# Designing a minibinder against POP5

The target is POP5 from the fungal order Hypocreales, a protein subunit of the RNA-processing enzymes ribonuclease P and MRP.

Target sequence: MVRIKERYLLVNIVYPPEATSRASSKVPDLVVHRQPTIERLTPQALLKAIRTEAALLFGDYGAGALEGHLTVKYLSLATSTFILRCSRAHYQILWASLTFMDRVPVKDGRPCIFRVVRRSLI

Starting binder: AEEILKRITKRLKKYPFERLILVLENLIEMLKRYNNNELIKTIIKIIIKILEKKSKKSGESPYEIKKSIKIFKKIIKA

Computed backbone of the complex, before any changes:
């Protein structure tokens, strides 16, 4: 019997108001308030960026710590929401890495904030 | 360890005030659940110093900073 002590993190991608485009001068306040992720963010790109940030913050130790158990369980660009699964032992490294990521991890990604909402899911 | 803290401090100094508050809140929430991480405690102390300097320039001392500092001080005493 394998006992895996894992944590799930619910993360919102929050965009500052000035990151919203006004190319068509008719952008309503409701559209500005609701901000989906328009970039082509994939689970693979997300995981690579998180491991890169962990390496920047904690060196090879941090990147190695997240390698084995970090997975994306859910990613919705329409709601700018994703769920990560990680080992309990490395939960703090993951949370710190998300905290310091400052843009959508794709080419020309918008500035954003990765806000950990709660880990109430099991 | 000191090289990591220098790198983090340089990045934090570039963050706008609102982002620093969100980072602070996230780290304090983590510490409430895992209060034995000395690196996180040190990072929080650095963020508080930066926020106090920025708050002095703006002339504002947001209630959320004071609340977060109070919570942090309770955690490190335990």

The site is a largely helical surface with hydrophobic residues such as Leu57, Phe58, Trp95 and Phe100, and polar ones such as Glu53, Gln92 and Arg119. All structures and binding effects here are model predictions, not experimental findings.

Each mutant is compared with the baseline, the best design so far. Swaps are always in the 78-residue helical binder, and residues numbered above 78 always belong to the target.

## 1. M30F, Y34A

The binder's Met30 rests on Gln92 and Trp95, while Tyr34 lies against Tyr91 and Gln92 and hydrogen-bonds to Arg119. The swaps leave predicted binding essentially unchanged. The pose shifts, Phe30 adds Tyr91 to its contacts and Ala34 only grazes the target, so gains may offset losses.

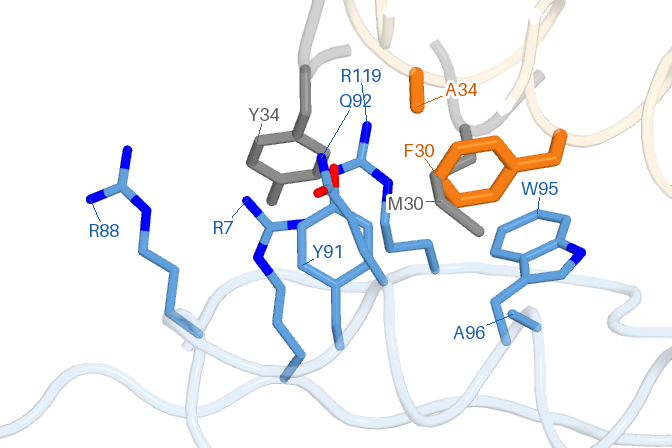
M30F and Y34A near Tyr91, Gln92 and Trp95, with old side chains gray, new ones orange and target residues blue. Throughout, dashed lines are the polar contacts of just the one model drawn; the discussion ignores those that don't recur across predictions.

## 2. R7F, R11E, Y34L, I43V

Binder Arg7 hydrogen-bonds to the target's Leu56 backbone, and Arg11 to the Phe100 backbone while pairing with target Glu53. Tyr34 sits as before, and Ile43 brushes Phe100. If these swaps are introduced, the predicted verdict is impairment. No reliable pose emerges, though Glu11 would plausibly repel target Glu53.

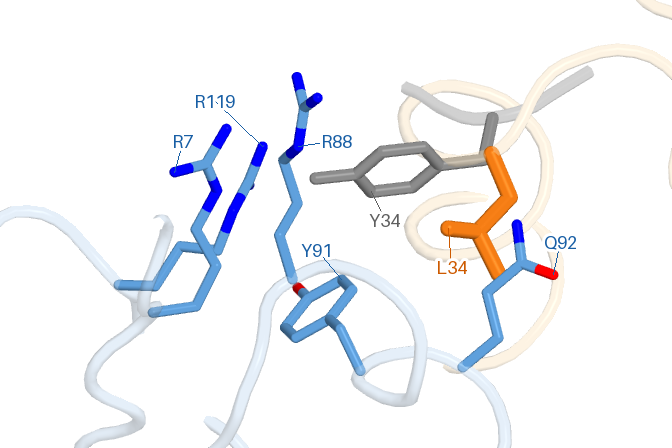
Y34L, laid onto the earlier pose, near Tyr91, Gln92 and Arg119.

## 3. I4F, I8Y, R11V, R19I

Binder Ile4 and Ile8 cover the target's Leu57, also touching its Phe58 and Phe100 respectively. Arg11 holds its salt bridge, and Arg19 hydrogen-bonds to the backbone of Met101 and Cys112. Here modelled binding worsens. The binder's placement is uncertain, but valine and isoleucine cannot replace the arginines' side-chain hydrogen bonds, which may contribute.

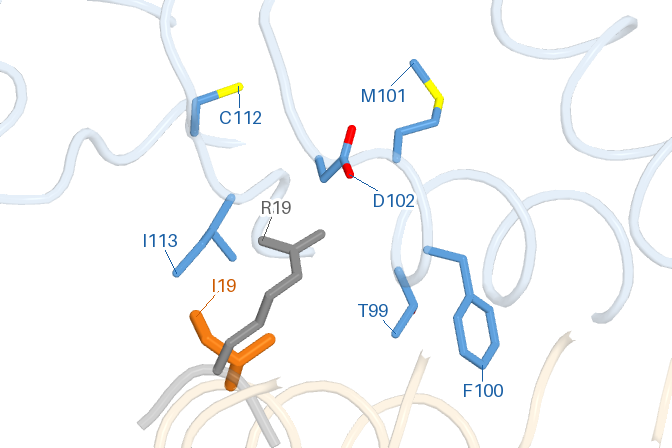
R19I, laid onto the earlier pose, near Met101, Asp102 and Cys112.

## 4. Y15F, Y34L

Binder Tyr15 hydrogen-bonds to the Phe100 backbone, and Tyr34 to Arg119. This mutant is predicted to match the baseline. Phe15 leans on Phe100 and Leu34 on Gln92, suggesting that neither hydroxyl is essential.

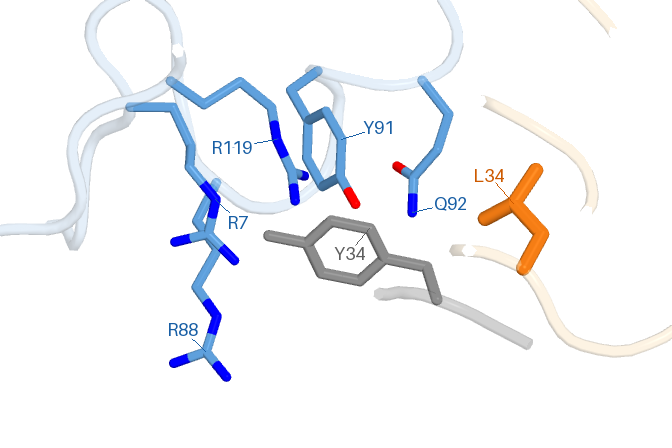
Y34L near Tyr91, Gln92 and Arg119.

## 5. L22F, N35G

Binder Leu22 touches Ile113, while Asn35, in a loop, has no lasting target contact. The pair strengthens predicted binding and becomes the baseline. Phe22 spans Thr99 and Ile113, and the Gly35 backbone hydrogen-bonds to Gln92. Broader hydrophobic coverage, a more accommodating loop, or both could be responsible.

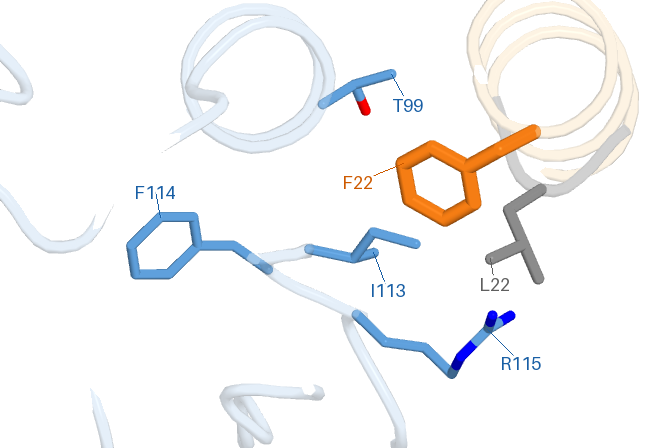
L22F near Thr99 and Ile113.

## 6. N26E, Y34G

Binder Asn26 touches Trp95 and hydrogen-bonds to Thr99. Tyr34 now hydrogen-bonds to Tyr91 and rests on it and Trp95. With these swaps, the computed verdict is improvement, and both are kept. Glu26 hydrogen-bonds to Trp95 and forms salt bridges with Arg115 and Arg118, while Gly34 bonds to Tyr91 through its backbone. An acid probably suits this arginine-rich edge, although the two effects cannot be separated.

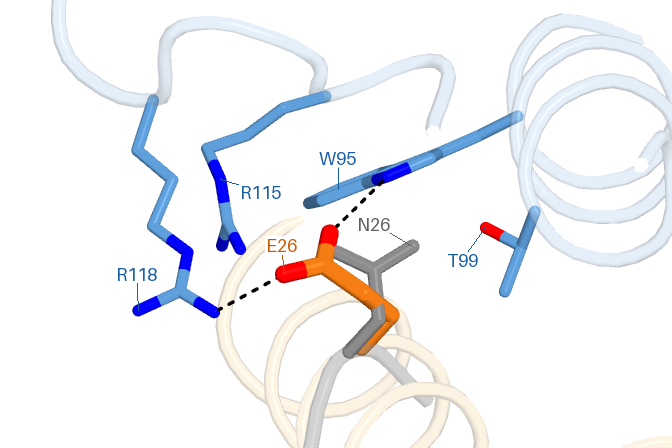
N26E near Trp95, Thr99, Arg115 and Arg118.

## 7. M30I, R33E

Binder Met30 lies on Trp95 and Ala96, with a backbone hydrogen bond to Gln92. Arg33 touches Trp95, Arg118 and Leu121 and makes hydrogen bonds to Tyr91 and Arg118. Predicted binding holds, and the baseline stays. Ile30 covers Gln92, Trp95 and Ala96, and Glu33 hydrogen-bonds to Tyr91. Glu26 loses its bridge to Arg118, perhaps cancelling any gain.

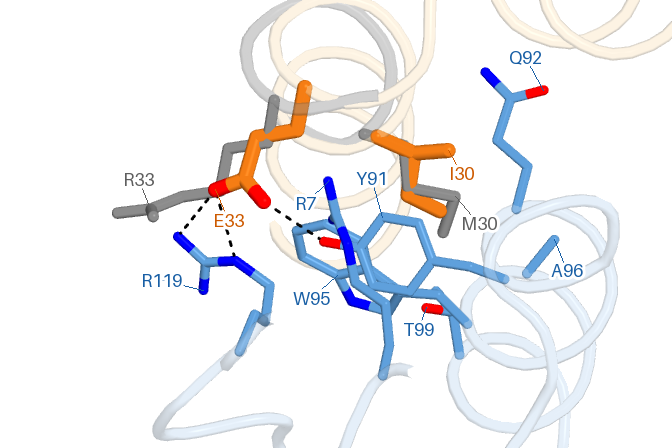
R33E and M30I near Tyr91, Gln92, Trp95 and Ala96.

## 8. R7V, R11H, R33W, G34I

Binder Arg7 and Arg11 engage the target's Leu56 backbone and Glu53, while Arg33 and Gly34 both hydrogen-bond to Tyr91 through their backbones. The prediction is a large regression from the baseline. No trustworthy pose is found, so lost polar contacts and added bulk near Tyr91 are only possible causes.

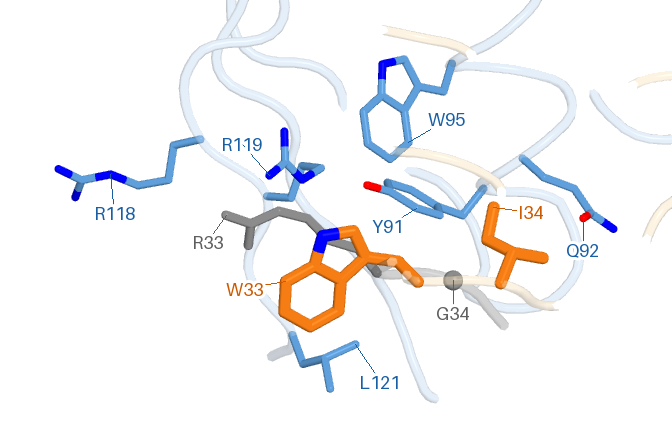
R33W and G34I near Tyr91, Trp95 and Arg118.

## 9. M30I, R33E, N37H

Binder Met30 and Arg33 flank Trp95 as before, and Asn37 now only skims Gln92. These swaps strengthen modelled binding, and all are carried forward. His37 lies against Gln92 and hydrogen-bonds to it, Ile30 covers Trp95 and Ala96, and Glu33 forms salt bridges with the target's Arg7 and Arg119.

Only N37H separates this mutant from mutant 7, so histidine makes the difference in this setting. It may seat the loop so that Glu33 can reach the arginines.

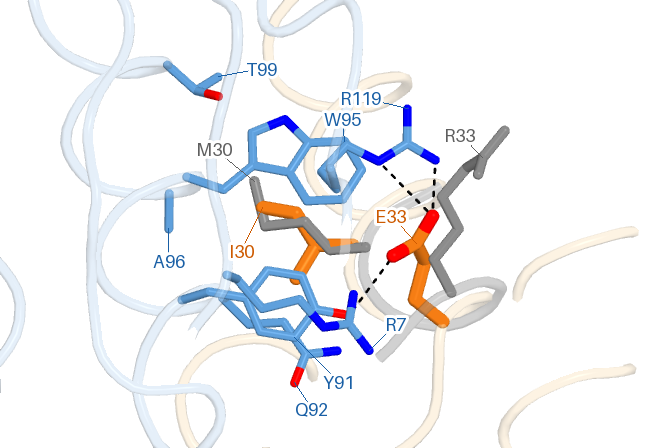
R33E and M30I near the target's Arg7, Tyr91, Trp95 and Arg119.

## 10. A1S, L20V, T42A

Binder Ala1, Leu20 and Thr42 have no stable contact with the target. Once they are swapped, the predicted verdict is improvement, giving a new baseline. The replacements also stay clear of the target, and although backbone bonds from binder Arg7 and Arg19 change, the contacts do not explain the gain.

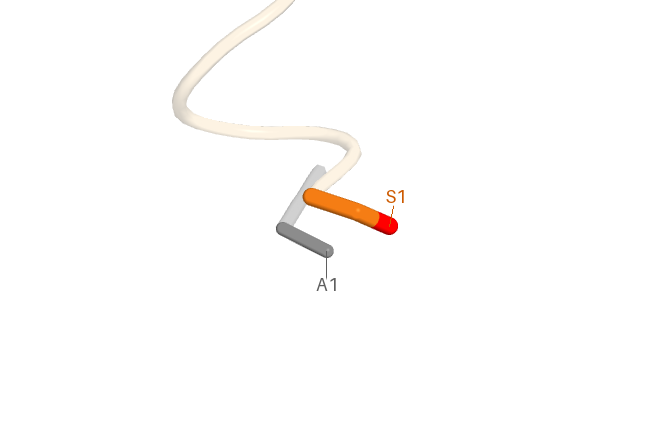
A1S, with no target residue close enough to draw.

## 11. Y15M, H37D, I46A

Binder Tyr15 and His37 touch and hydrogen-bond to Phe100 and Gln92 respectively, while Ile46 is off the interface. Computed binding worsens. Met15 still touches Phe100, but Asp37 leaves Gln92, and Ile30 loses its bond there too. This fits a useful role for histidine, though shrinking Ile46 could also loosen the binder's fold.

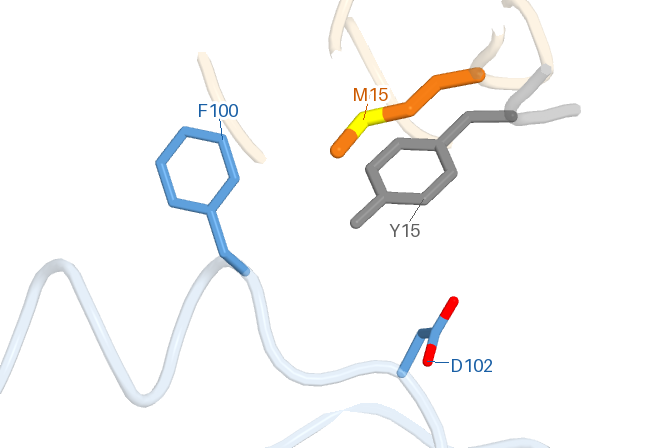
Y15M near Phe100 and Asp102.

## 12. E29W, I30F, G34L

Binder Glu29 and Ile30 rest on Trp95, with Ile30 also on Ala96, and the backbones of Ile30 and Gly34 hydrogen-bond to Gln92. This mutant is predicted to fall far below the baseline. All three larger side chains touch Trp95, but both bonds to Gln92 disappear, as does Glu33's bond to Tyr91. Phe30 and Leu34 were each tolerated in earlier designs, so combined crowding in this altered setting is a plausible cause.

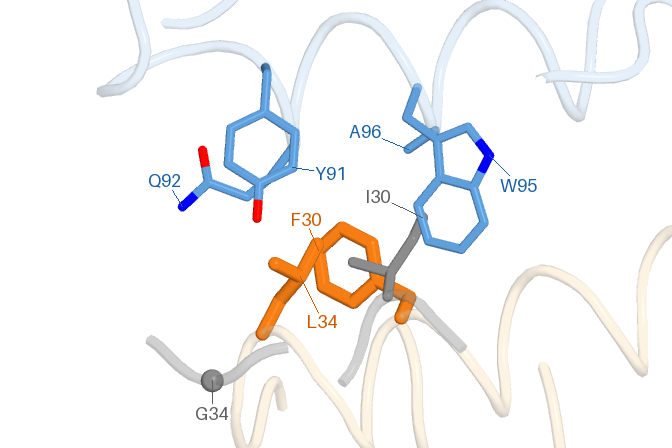
I30F and G34L near Tyr91, Gln92, Trp95 and Ala96.

## 13. I4D, R11Q

Binder Ile4 lightly touches the target's Leu56 to Gly59, and Arg11 bonds to the target's Glu53 and Phe100 backbone. The swaps weaken predicted binding. Gln11 keeps neither bond, and Asp4 puts a charge near the target's hydrophobic Leu57 and Phe58. Every mutant replacing Arg11 has fared worse, which suggests that the salt bridge matters, though other swaps always came along.

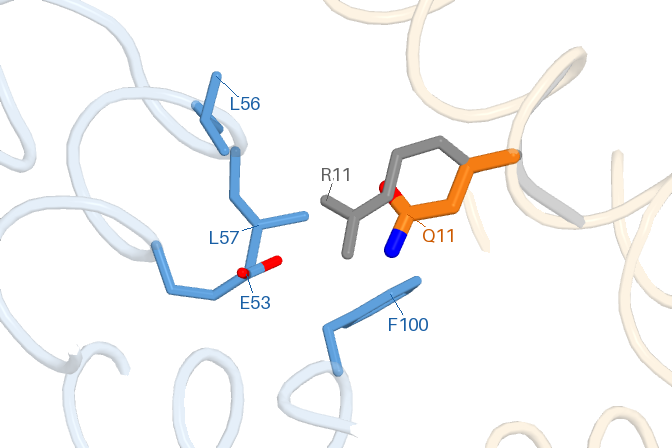
R11Q near the target's Glu53 and Phe100.

## 14. L39A, K57E, K73R

Binder Leu39 sits against the target's Phe58, while binder Lys57 and Lys73 make no steady contact. With these swaps, the modelled verdict is improvement, and they join the baseline. Ala39 still reaches target Phe58, so a small side chain seems sufficient. The other two remain off the interface, and no new contact accounts for the gain.

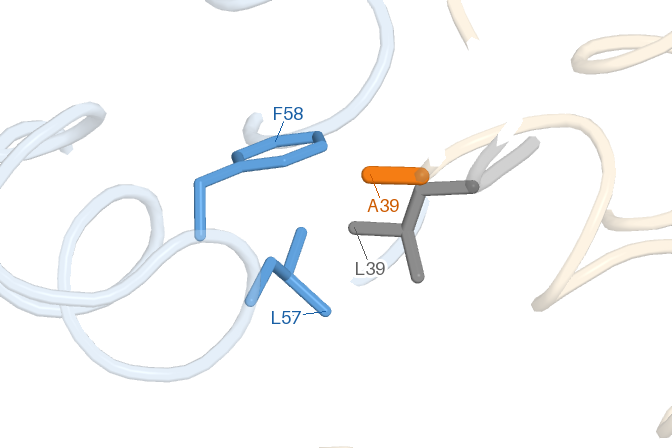
L39A near the target's Leu57 and Phe58.

## 15. V23I, E29M

Binder Val23 lies against Thr99 and Phe100, and Glu29 against Trp95. Predicted binding holds, so neither swap is kept. Ile23 and Met29 touch the same partners as their predecessors, and hydrogen bonds elsewhere are mostly traded, consistent with little net change.

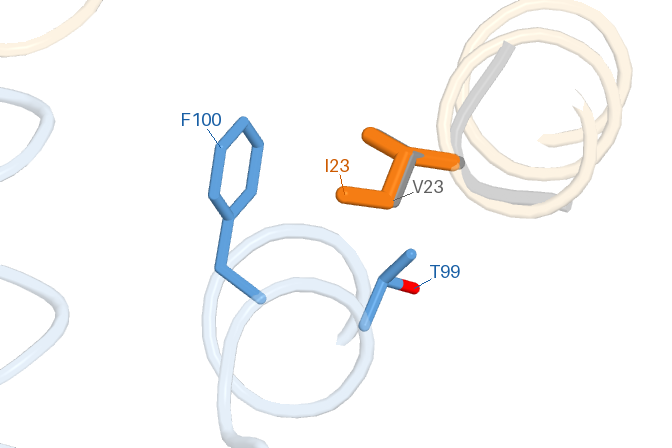
V23I near Thr99 and Phe100.

## 16. Y15M, V23I, K67R, A78Q

Binder Tyr15 hydrogen-bonds to the Phe100 backbone, Val23 touches Thr99 and Phe100, and Lys67 and Ala78 are away from the interface. The prediction is an improvement on the baseline, and all four are kept. Met15 just grazes Phe100, Ile23 keeps valine's partners, and Arg19 trades its backbone bond from Cys112 to Phe100. The cause is unclear, since Y15M and V23I each appeared earlier in mutants that did not improve.

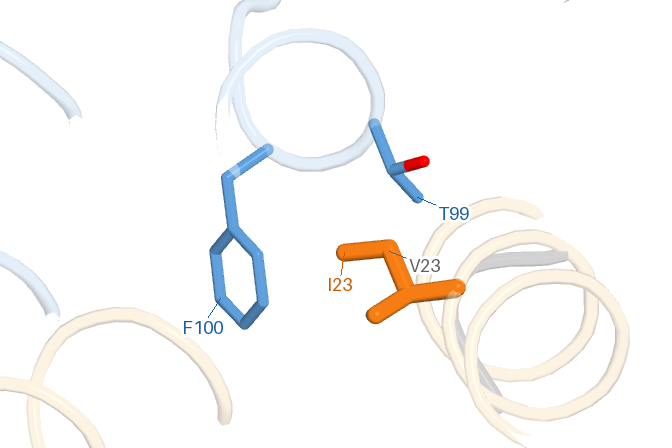
V23I beside Thr99 and Phe100.

## 17. R19P, F22T, A39R

Binder Arg19 hydrogen-bonds to the backbone of Thr99, Phe100 and Met101. Phe22 spans Thr99 and Ile113, and Ala39 touches target Phe58. The swaps greatly weaken predicted binding. The pose shifts, with Pro19 on Ile113, Thr22 on Trp95 and Thr99, and Arg39 bonding to the backbone of target Ala55 and Leu56. Proline cannot donate hydrogen bonds and Glu26 loses its bond to Trp95, so helix 2 probably loses its anchoring.

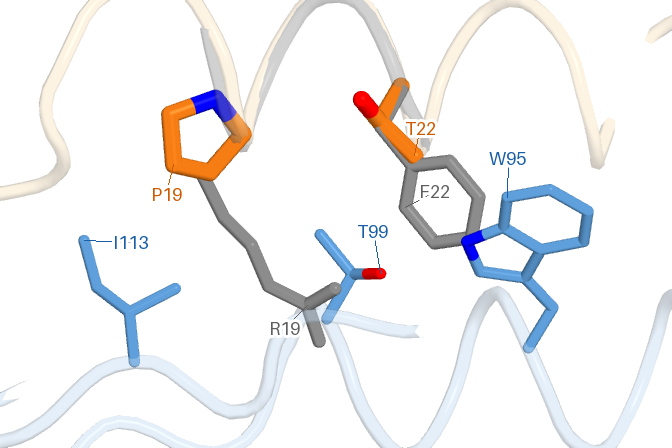
R19P and F22T near Trp95, Thr99 and Ile113, with the old binder laid onto the new pose.

## 18. L12D, I30L, E33R

Binder Leu12 touches Phe100, Ile30 covers Gln92, Trp95 and Ala96, and Glu33 pairs with the target's Arg7 and Arg119. Here the computed verdict is severe impairment. Leu30 keeps the same contacts, but Asp12 and Ile8 lose Phe100. Arg33 turns toward Arg118, giving up both salt bridges, and Gly34 and His37 lose their bonds to Gln92. Earlier baselines tolerated Arg33, so placing a charge beside hydrophobic Phe100 may account for part of the drop.

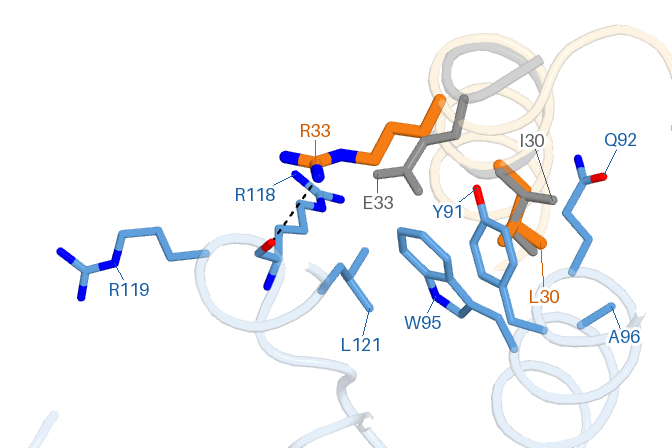
E33R and I30L near Gln92, Trp95, Arg118 and Arg119.

## What this target wants

The best design is mutant 16, which has a confidently modelled interface and is predicted to bind far better than the start.

Final binder: SEEILKRITKRLKKMPFERVIFILEELIEILKEGGNHEAIKAIIKIIIKILEKKSKESGESPYEIKRSIKIFRKIIKQ

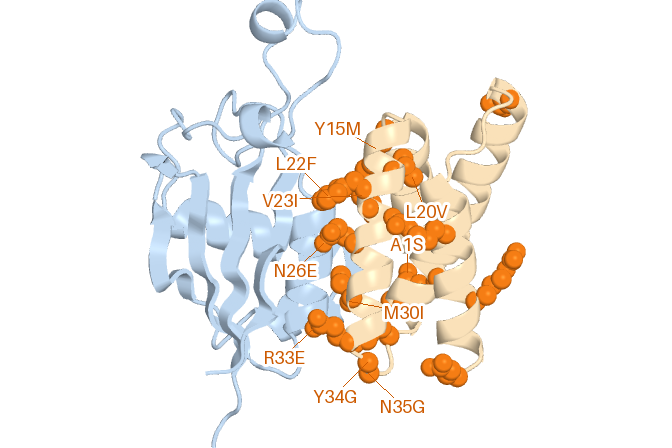
The final complex, with the target pale blue, the binder pale orange and side chains that differ from the start as orange spheres.

The predictions favor a hydrophobic center. Binder Ile8, Leu12, Ile23 and Ile43 surround Phe100, Phe22 spans Thr99 and Ile113, and Ile30 covers Trp95 and Ala96. Ile4, Ala39 and Ile40 extend this surface to the target's Leu57 and Phe58.

Around that center, they favor matched polar groups: arginine at binder position 11 for target Glu53, and at 19 for the backbone from Thr99 to Met101. Glutamate suits position 26, beside Trp95, and position 33, facing the target's Arg7 and Arg119. Gly34 and His37 supply hydrogen bonds to Gln92, with histidine the best isolated gain.

They disfavor removing Arg11 or Arg19, placing acids at binder positions 4, 12 or 37, and crowding positions 29, 30 and 34 together. Because these swaps came in groups, each warning remains an inference.